# A Helical Minibinder Against a Lipocalin-like Protein

A phenylalanine on a surface loop marks the binding site of the target, a lipocalin-like domain-containing protein from Flavobacterium. A 75-residue minibinder met this site with its second and third helices. All structures and binding outcomes here were computed, not measured.

Target sequence: MKNFIPRIISVFFLLSSVHFYCQEKTNDCKEIYGKWKTYYMQLPFGIDSKDKSETWVFNENGTLTVDEKMSRYTLDEDCSKFTIEGDLNFFSIKITGDTLFMSKRVLPHESYIFRLKRN

Starting binder: PEEFIEEIKEFVEKYLPKADHDEMRELYEEVFQELRDEIDKYNYSKEERMEFHDFAEEVNEEFQEQVLKKMAEQQ

Modelled complex:
Amino acid sequence: MKNFIPRIISVFFLLSSVHFYCQEKTNDCKEIYGKWKTYYMQLPFGIDSKDKSETWVFNENGTLTVDEKMSRYTLDEDCSKFTIEGDLNFFSIKITGDTLFMSKRVLPHESYIFRLKRN
Amino acid sequence: PEEFIEEIKEFVEKYLPKADHDEMRELYEEVFQELRDEIDKYNYSKEERMEFHDFAEEVNEEFQEQVLKKMAEQQ
């Protein structure tokens, strides 16, 4: 039986220079704003796809609604990633036509994968 | 899979409230790594694997709540 009790290790991470700067977005991020409905979701861990439909609403005011749960989110400078406030992981995004591709990496080689259609 | 999930729940309940941000990241990754190892190691049914995925979502929510709680304490 595997010993699953993790060891709390104070792994010292080197915080590389983080340049906090306020920069106006160079791309118009408005393509993500609006209502999107998942039509494909791939789960980590040996991956069974899940046809569970969720509605994601990205608002310009910085709020994101997933079904009825509201959170704050922040897009990165080039609108290729966003974070939900409090979530330890970020989402990588790509929009092609009316399709939003998202992934949320939970381990170096494990991700949730989402495909959404504009609704 | 219920016994494994309960062991992880007890572990998270014990350590998550004590963790600082770096410790939360390490704990999160440890929990998800344990889930991956368990799922890879045994031939669980489709329903059992969905229980692990549902639990992973509970873990995501619990960690988000803890991060938000600490942020609110900083005012």
């Amino acid at each position: 039986m595997k010993n699953f009790i993790p060891r709390i290790i104070s792994v010292f991470f080197l915080l590389s220079s983080v340049h906090f700067y306020c920069q106006e977005k160079t791309n118009d991020c408005k393509e993500i704003y609006g209502k999107w409905k998942t039509y494909y979701m791939q789960l980590p861990f040996g991956i069974d796809s899940k046809d569970k439909s969720e509605t994601w609403v990205f608002n310009e005011n910085g709020t994101l609604t997933v079904d009825e749960k509201m959170s704050r989110y922040t897009l990165d400078e080039d609108c290729s990633k966003f974070t939900i406030e409090g979530d330890l992981n970020f989402f990588s995004i790509k929009i092609t036509g009316d399709t939003l591709f998202m992934s949320k990496r939970v381990l170096p080689h494990e991700s949730y994968i989402f495909r959404l259609k504009r609704n | 899979p219920e016994e494994f999930i309960e062991e992880i729940k007890e572990f998270v309940e014990k350590y998550l409230p004590k963790a600082d941000h770096d410790e939360m990241r390490e704990l999160y990754e440890e929990v998800f790594q344990e889930l991956r190892d368990e799922i890879d190691k045994y031939n669980y049914s489709k329903e059992e694997r969905m229980e692990f995925h549902d639990f992973a979502e509970e873990v995501n929510e619990e960690f988000q709540e803890q991060v938000l709680k600490k942020m609110a304490e900083q005012q």

Each variant was compared with the reference, the best design up to that point. Swapped residues belong to the binder, and their contact partners to the target.

## Helix 2 and the hydrophobic patch

Phe32Trp replaced a ring that lay against the target's Phe45, Val106 and Leu107. By the model's reckoning, the variant was a stronger binder, and it became the reference. Tryptophan also reached Pro44 and Tyr112, probably filling the patch more completely. The pose shifted, bringing the binder's Arg49 onto Phe45 and Met50 onto Ile47, although helix 3 gave up some hydrogen bonds.

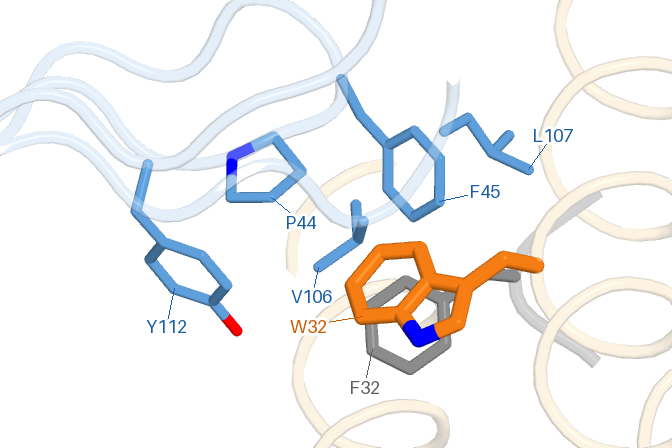
Phe32Trp beside Pro44, Phe45, Val106, Leu107 and Tyr112, with the old side chain gray, the new one orange and target residues blue. Here and below, any dashes link polar atoms that lie close in one sampled model; a bond that most other predictions lack is treated as absent in the text.

Glu29Ala shortened a side chain that only grazed Leu107. Given this swap, the binder was expected to bind no differently. Alanine grazed the same leucine, suggesting that the carboxylate had contributed little.

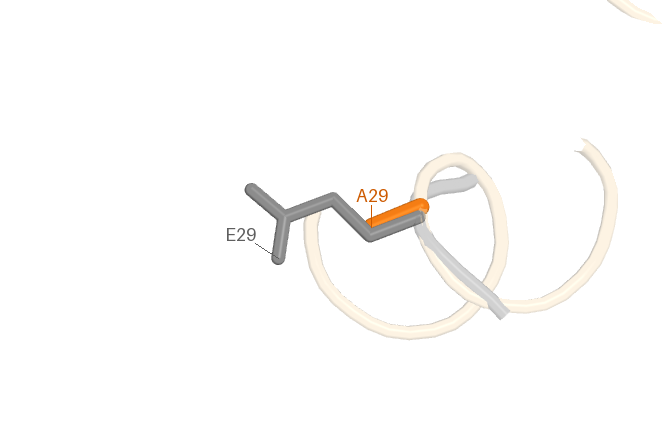
Glu29Ala, with no target residue near enough to draw.

Arg36Met/Phe52His altered two neighbors of the target's Phe45; the arginine also touched Leu107 and formed a salt bridge with Glu110. Predicted binding was far weaker, and no reliable pose emerged. Losing the charge, making position 52 more polar, or both could have been responsible.

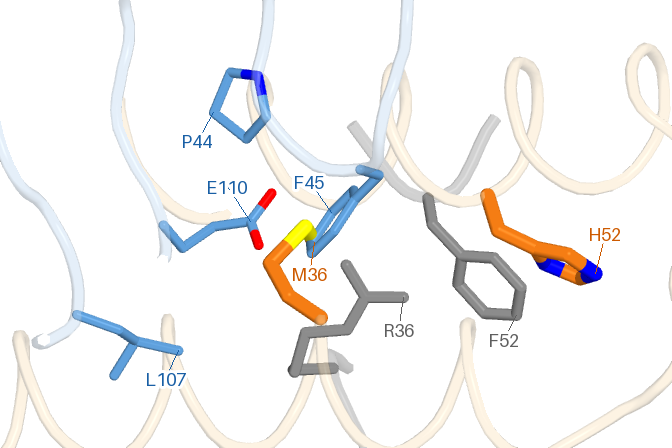
Arg36Met/Phe52His laid onto the earlier pose, near Pro44, Phe45, Leu107 and Glu110.

Trp32Leu exchanged the indole spanning Pro44, Phe45, Val106, Leu107 and Tyr112 for an aliphatic side chain. The model judged this a far weaker binder. Leucine retained only Val106 and Leu107. The order of tryptophan, then phenylalanine, then leucine suggested that this patch rewarded a broad aromatic surface.

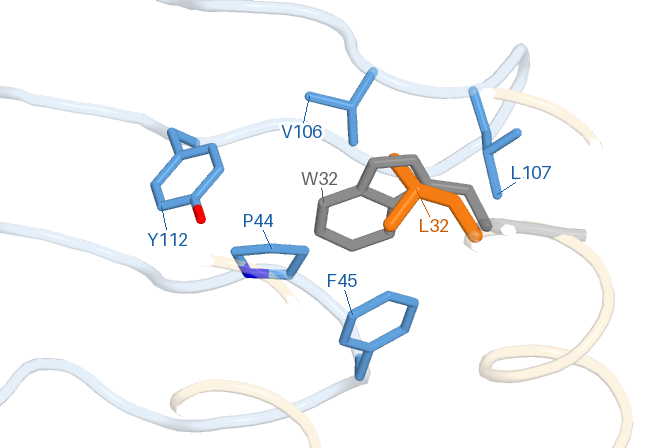
Trp32Leu among Pro44, Phe45, Val106, Leu107 and Tyr112.

## The acidic loop and the periphery

Gln64Arg changed a helix 3 residue resting on the target's Gly86 and Asp87. With arginine, the binder was expected to bind better, and this variant became the reference. Arginine formed a salt bridge with Asp87 and a hydrogen bond to the Glu85 backbone, while the binder's Glu61 paired with Lys69. A positive charge apparently suited this acidic loop, despite the nearby Lys69.

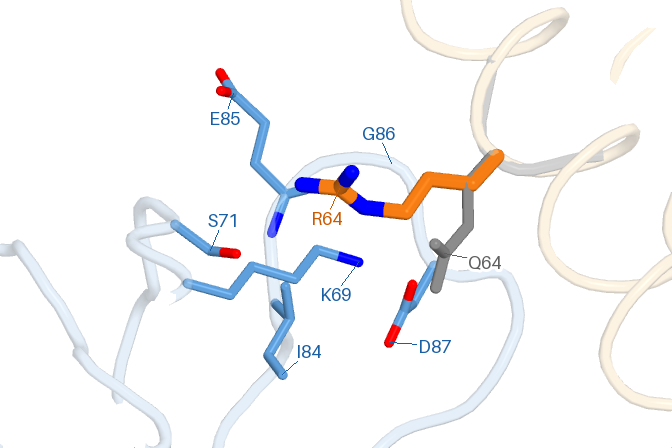
Gln64Arg, with the old binder laid onto the new pose, near Lys69, Glu85, Gly86 and Asp87.

Glu26Asp shortened a helix 2 residue with no lasting target contact. The variant was predicted to bind about as strongly. Aspartate preserved the charge and likewise found no steady partner.

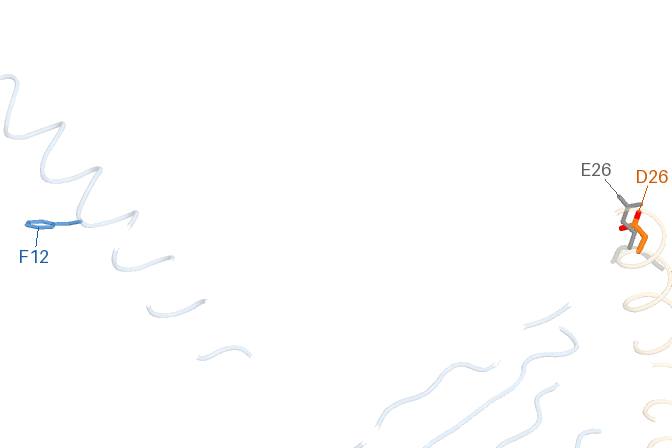
Glu26Asp with the target's Phe12.

Glu26Gln/Glu29Gln neutralized that same position and a glutamate brushing Val106 and Leu107. In the model's estimate, it was as good a binder as the reference. Gln26 remained free and Gln29 skimmed Leu107, so neither charge seemed necessary.

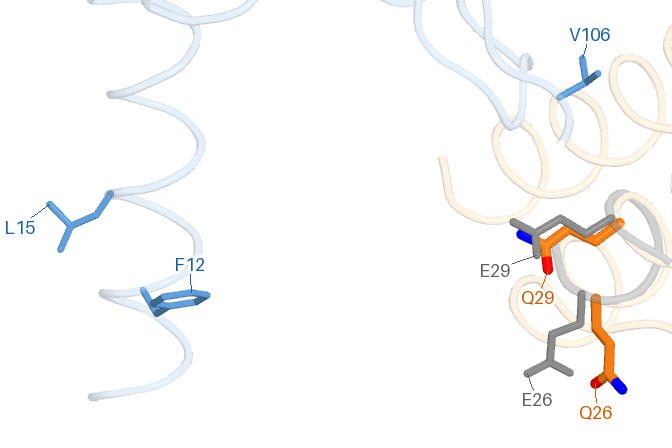
Glu26Gln/Glu29Gln near Phe12, Leu15 and Val106.

Arg64Phe put an aromatic ring in place of the arginine engaging Glu85, Gly86 and Asp87. So altered, the binder was expected to bind worse. Phenylalanine kept only the packing on Gly86, presumably because it offered the loop neither charge nor a hydrogen-bond donor.

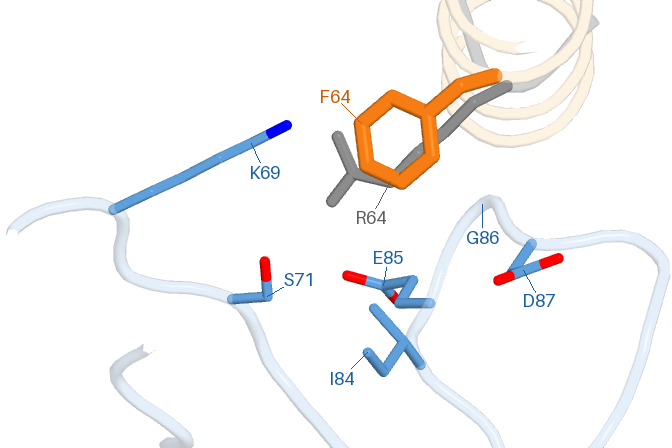
Arg64Phe near Lys69, Glu85, Gly86 and Asp87.

Glu30His/Glu57Phe changed a residue without steady contacts and a glutamate hydrogen-bonded to Tyr112. Predicted binding stayed about the same. His30 found no partner, Phe57 hardly reached Tyr112, and the binder's Arg64 lost its salt bridge to Asp87. Neither lost bond appeared essential.

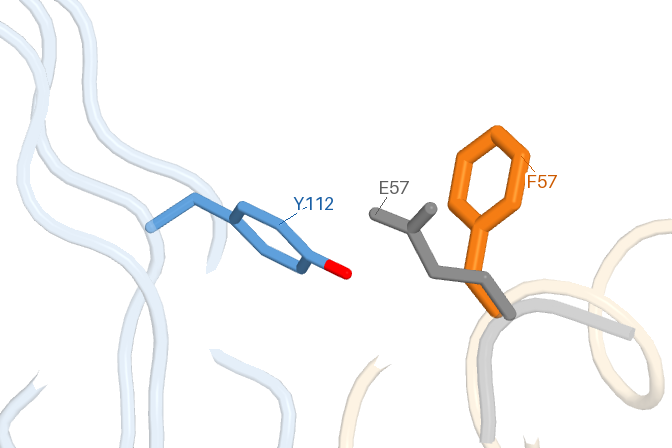
Glu57Phe beside the target's Tyr112.

## The phenylalanine loop and its surroundings

Phe11Leu/Leu35Tyr combined a helix 1 position away from the interface with a leucine that lay on the target's Phe45. By the model's reckoning, this was a far weaker binder. Tyr35 still touched Phe45, but the binder's Phe52 no longer did, and His53 left Pro44. Tyrosine may have crowded the pocket, or Leu11 may have disturbed the binder's own packing.

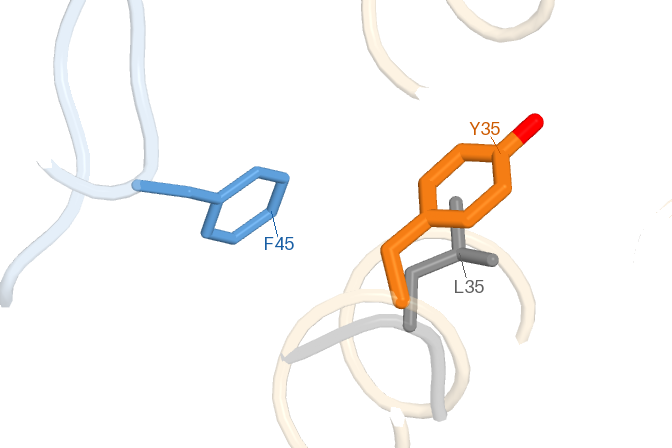
Leu35Tyr against the target's Phe45.

Glu34Ser removed a helix 2 charge that had no steady partner. With serine, the binder was expected to bind much as before. The new residue also stayed clear of the target.

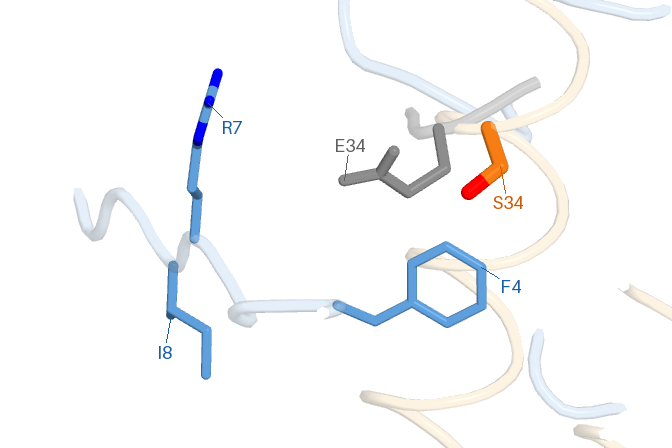
Glu34Ser with Phe4, Arg7 and Ile8.

Arg36Lys/Glu57Tyr replaced the arginine touching Phe45, Leu107 and Glu110, along with the glutamate bonded to Tyr112. The variant was predicted to bind about as strongly. Lysine left Phe45 but kept Leu107 and the Glu110 salt bridge, suggesting that either basic residue could serve. Tyr57 only brushed Tyr112, and the Asp87 salt bridge again lapsed.

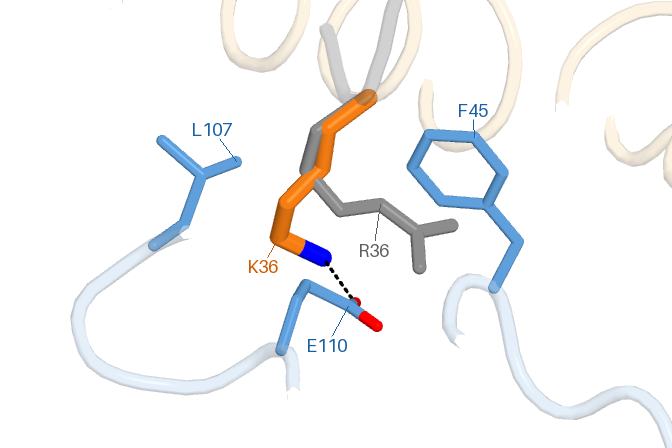
Arg36Lys near Phe45, Leu107 and Glu110.

Tyr28Leu/Ser45Pro changed a tyrosine that lay on Leu88 and Asn89, hydrogen-bonding to the latter, and a serine in the binder's own loop with no steady target contact. The model rated it a stronger binder, and it became the reference. Leu28 touched only Leu88, and Pro45 gained no partner, so the contacts did not explain the improvement. A better leucine fit or a stiffer loop was plausible, but neither swap was tested alone.

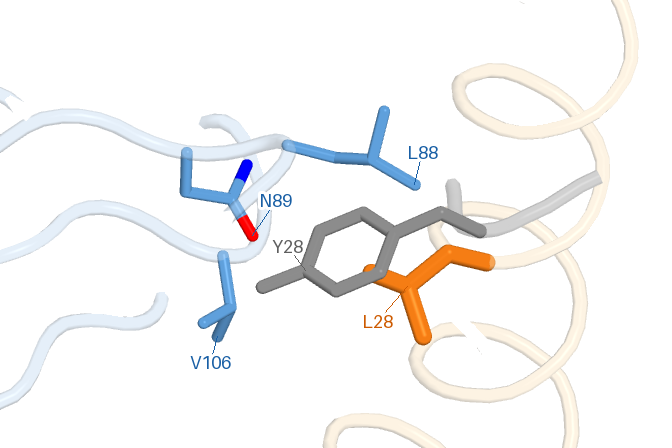
Tyr28Leu near Leu88, Asn89 and Val106.

Leu35Trp/Arg49Glu altered two residues packed against the target's Phe45; Arg49 also bonded to its backbone and touched Ile47. Given both swaps, the binder was expected to bind far worse, and no dependable pose was found. Tryptophan may have been too bulky, while glutamate could not donate arginine's hydrogen bond. Their effects could not be separated.

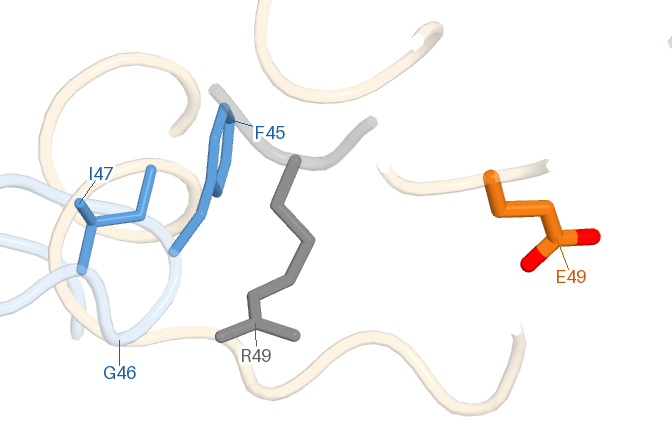
Arg49Glu laid onto the earlier pose, near Phe45, Gly46, Ile47 and Asp48.

## The charged flanks

Glu34Arg/Arg64Lys reversed an unengaged charge and replaced the arginine contacting Glu85, Gly86 and Asp87. Predicted binding was about equally strong. Arg34 stayed free, and Lys64 rested on Gly86 without the salt bridge or backbone hydrogen bond. Positive charge near the loop may therefore have mattered more than any particular bond.

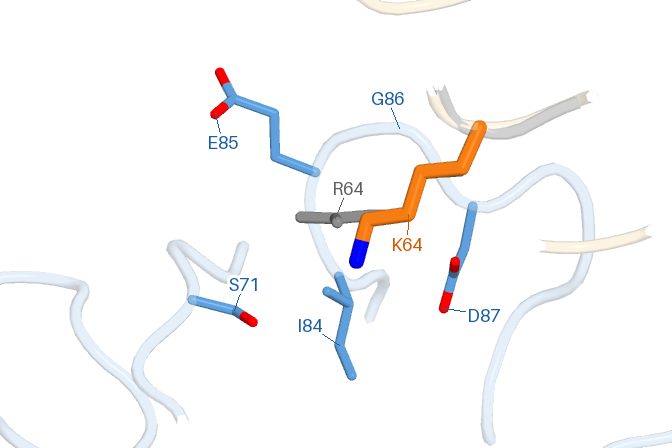
Arg64Lys near Glu85, Gly86 and Asp87.

Arg36Pro/Glu61Ala replaced the binder's salt-bridge partners for Glu110 and Lys69, the former also packed on Phe45 and Leu107. The model judged this a far weaker binder. Pro36 touched only Phe45, and Ala61 made no steady contact. Besides the loss of both bridges, proline may have distorted helix 2.

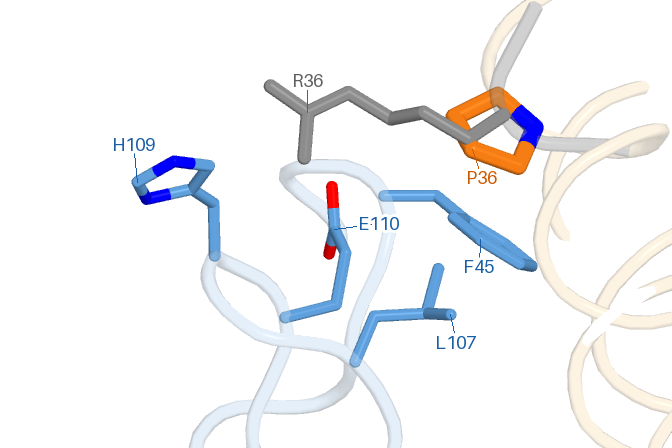
Arg36Pro near Phe45, Leu107, His109 and Glu110.

Arg49Pro changed only the arginine that lay along Phe45 and Ile47 and bonded to the Phe45 backbone. With proline there, the binder was expected to bind far worse, and the model found no convincing pose. Proline lacked arginine's reach and hydrogen-bond donors, and might also have disrupted helix 3.

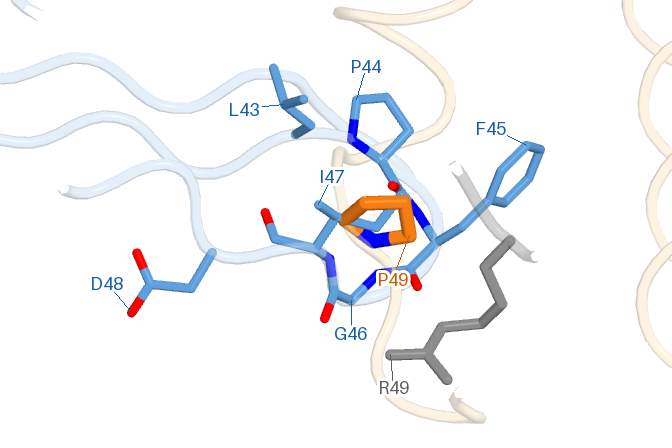
Arg49Pro laid onto the earlier pose, near the target loop from Leu43 to Asp48.

Leu27Val/Arg36Tyr changed a leucine without steady target contacts and the arginine touching Phe45, Leu107 and Glu110. The variant was predicted to bind less strongly. Tyr36 touched those same residues and His109 but formed no salt bridge. Packing apparently could not replace charge, although Val27, still unengaged, may have contributed.

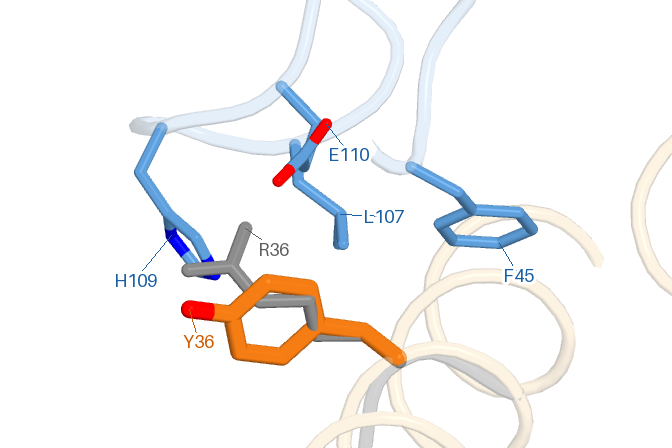
Arg36Tyr near Phe45, Leu107, His109 and Glu110.

## The assembled interface

The best design carried Phe32Trp, Gln64Arg and Tyr28Leu/Ser45Pro. It was predicted to bind far better than the starting binder, with a confidently modelled interface.

Final binder: PEEFIEEIKEFVEKYLPKADHDEMRELLEEVWQELRDEIDKYNYPKEERMEFHDFAEEVNEEFREQVLKKMAEQQ

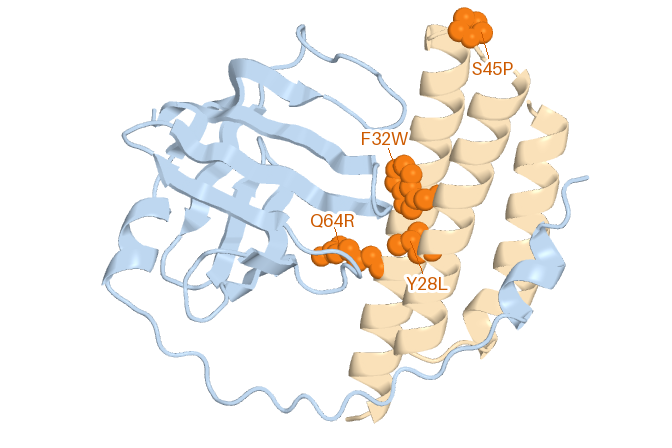
The final complex, with the target pale blue, the binder pale orange and side chains that differ from the start as orange spheres.

The predictions favored a binder that enclosed the target's Phe45. A broad aromatic residue at binder position 32, best tryptophan, linked it to Val106, Leu107 and Tyr112, with Leu35, Ile39, Phe52 and His53 around it and Arg49 holding the loop backbone. On the flanks, they favored arginine or lysine at position 36, facing Glu110, and at position 64, facing the acidic loop. Leucine at 28 against the target's Leu88 and proline at binder position 45 were favored as a pair. Positions 26, 29, 30, 34 and 57 tolerated the swaps tried.

The predictions argued against shrinking position 32, placing phenylalanine at 64 or replacing Arg49 with proline. On the less certain evidence of paired swaps, they also disfavored bulky aromatics at 35, an acid at 49 and loss of the positive charge at 36.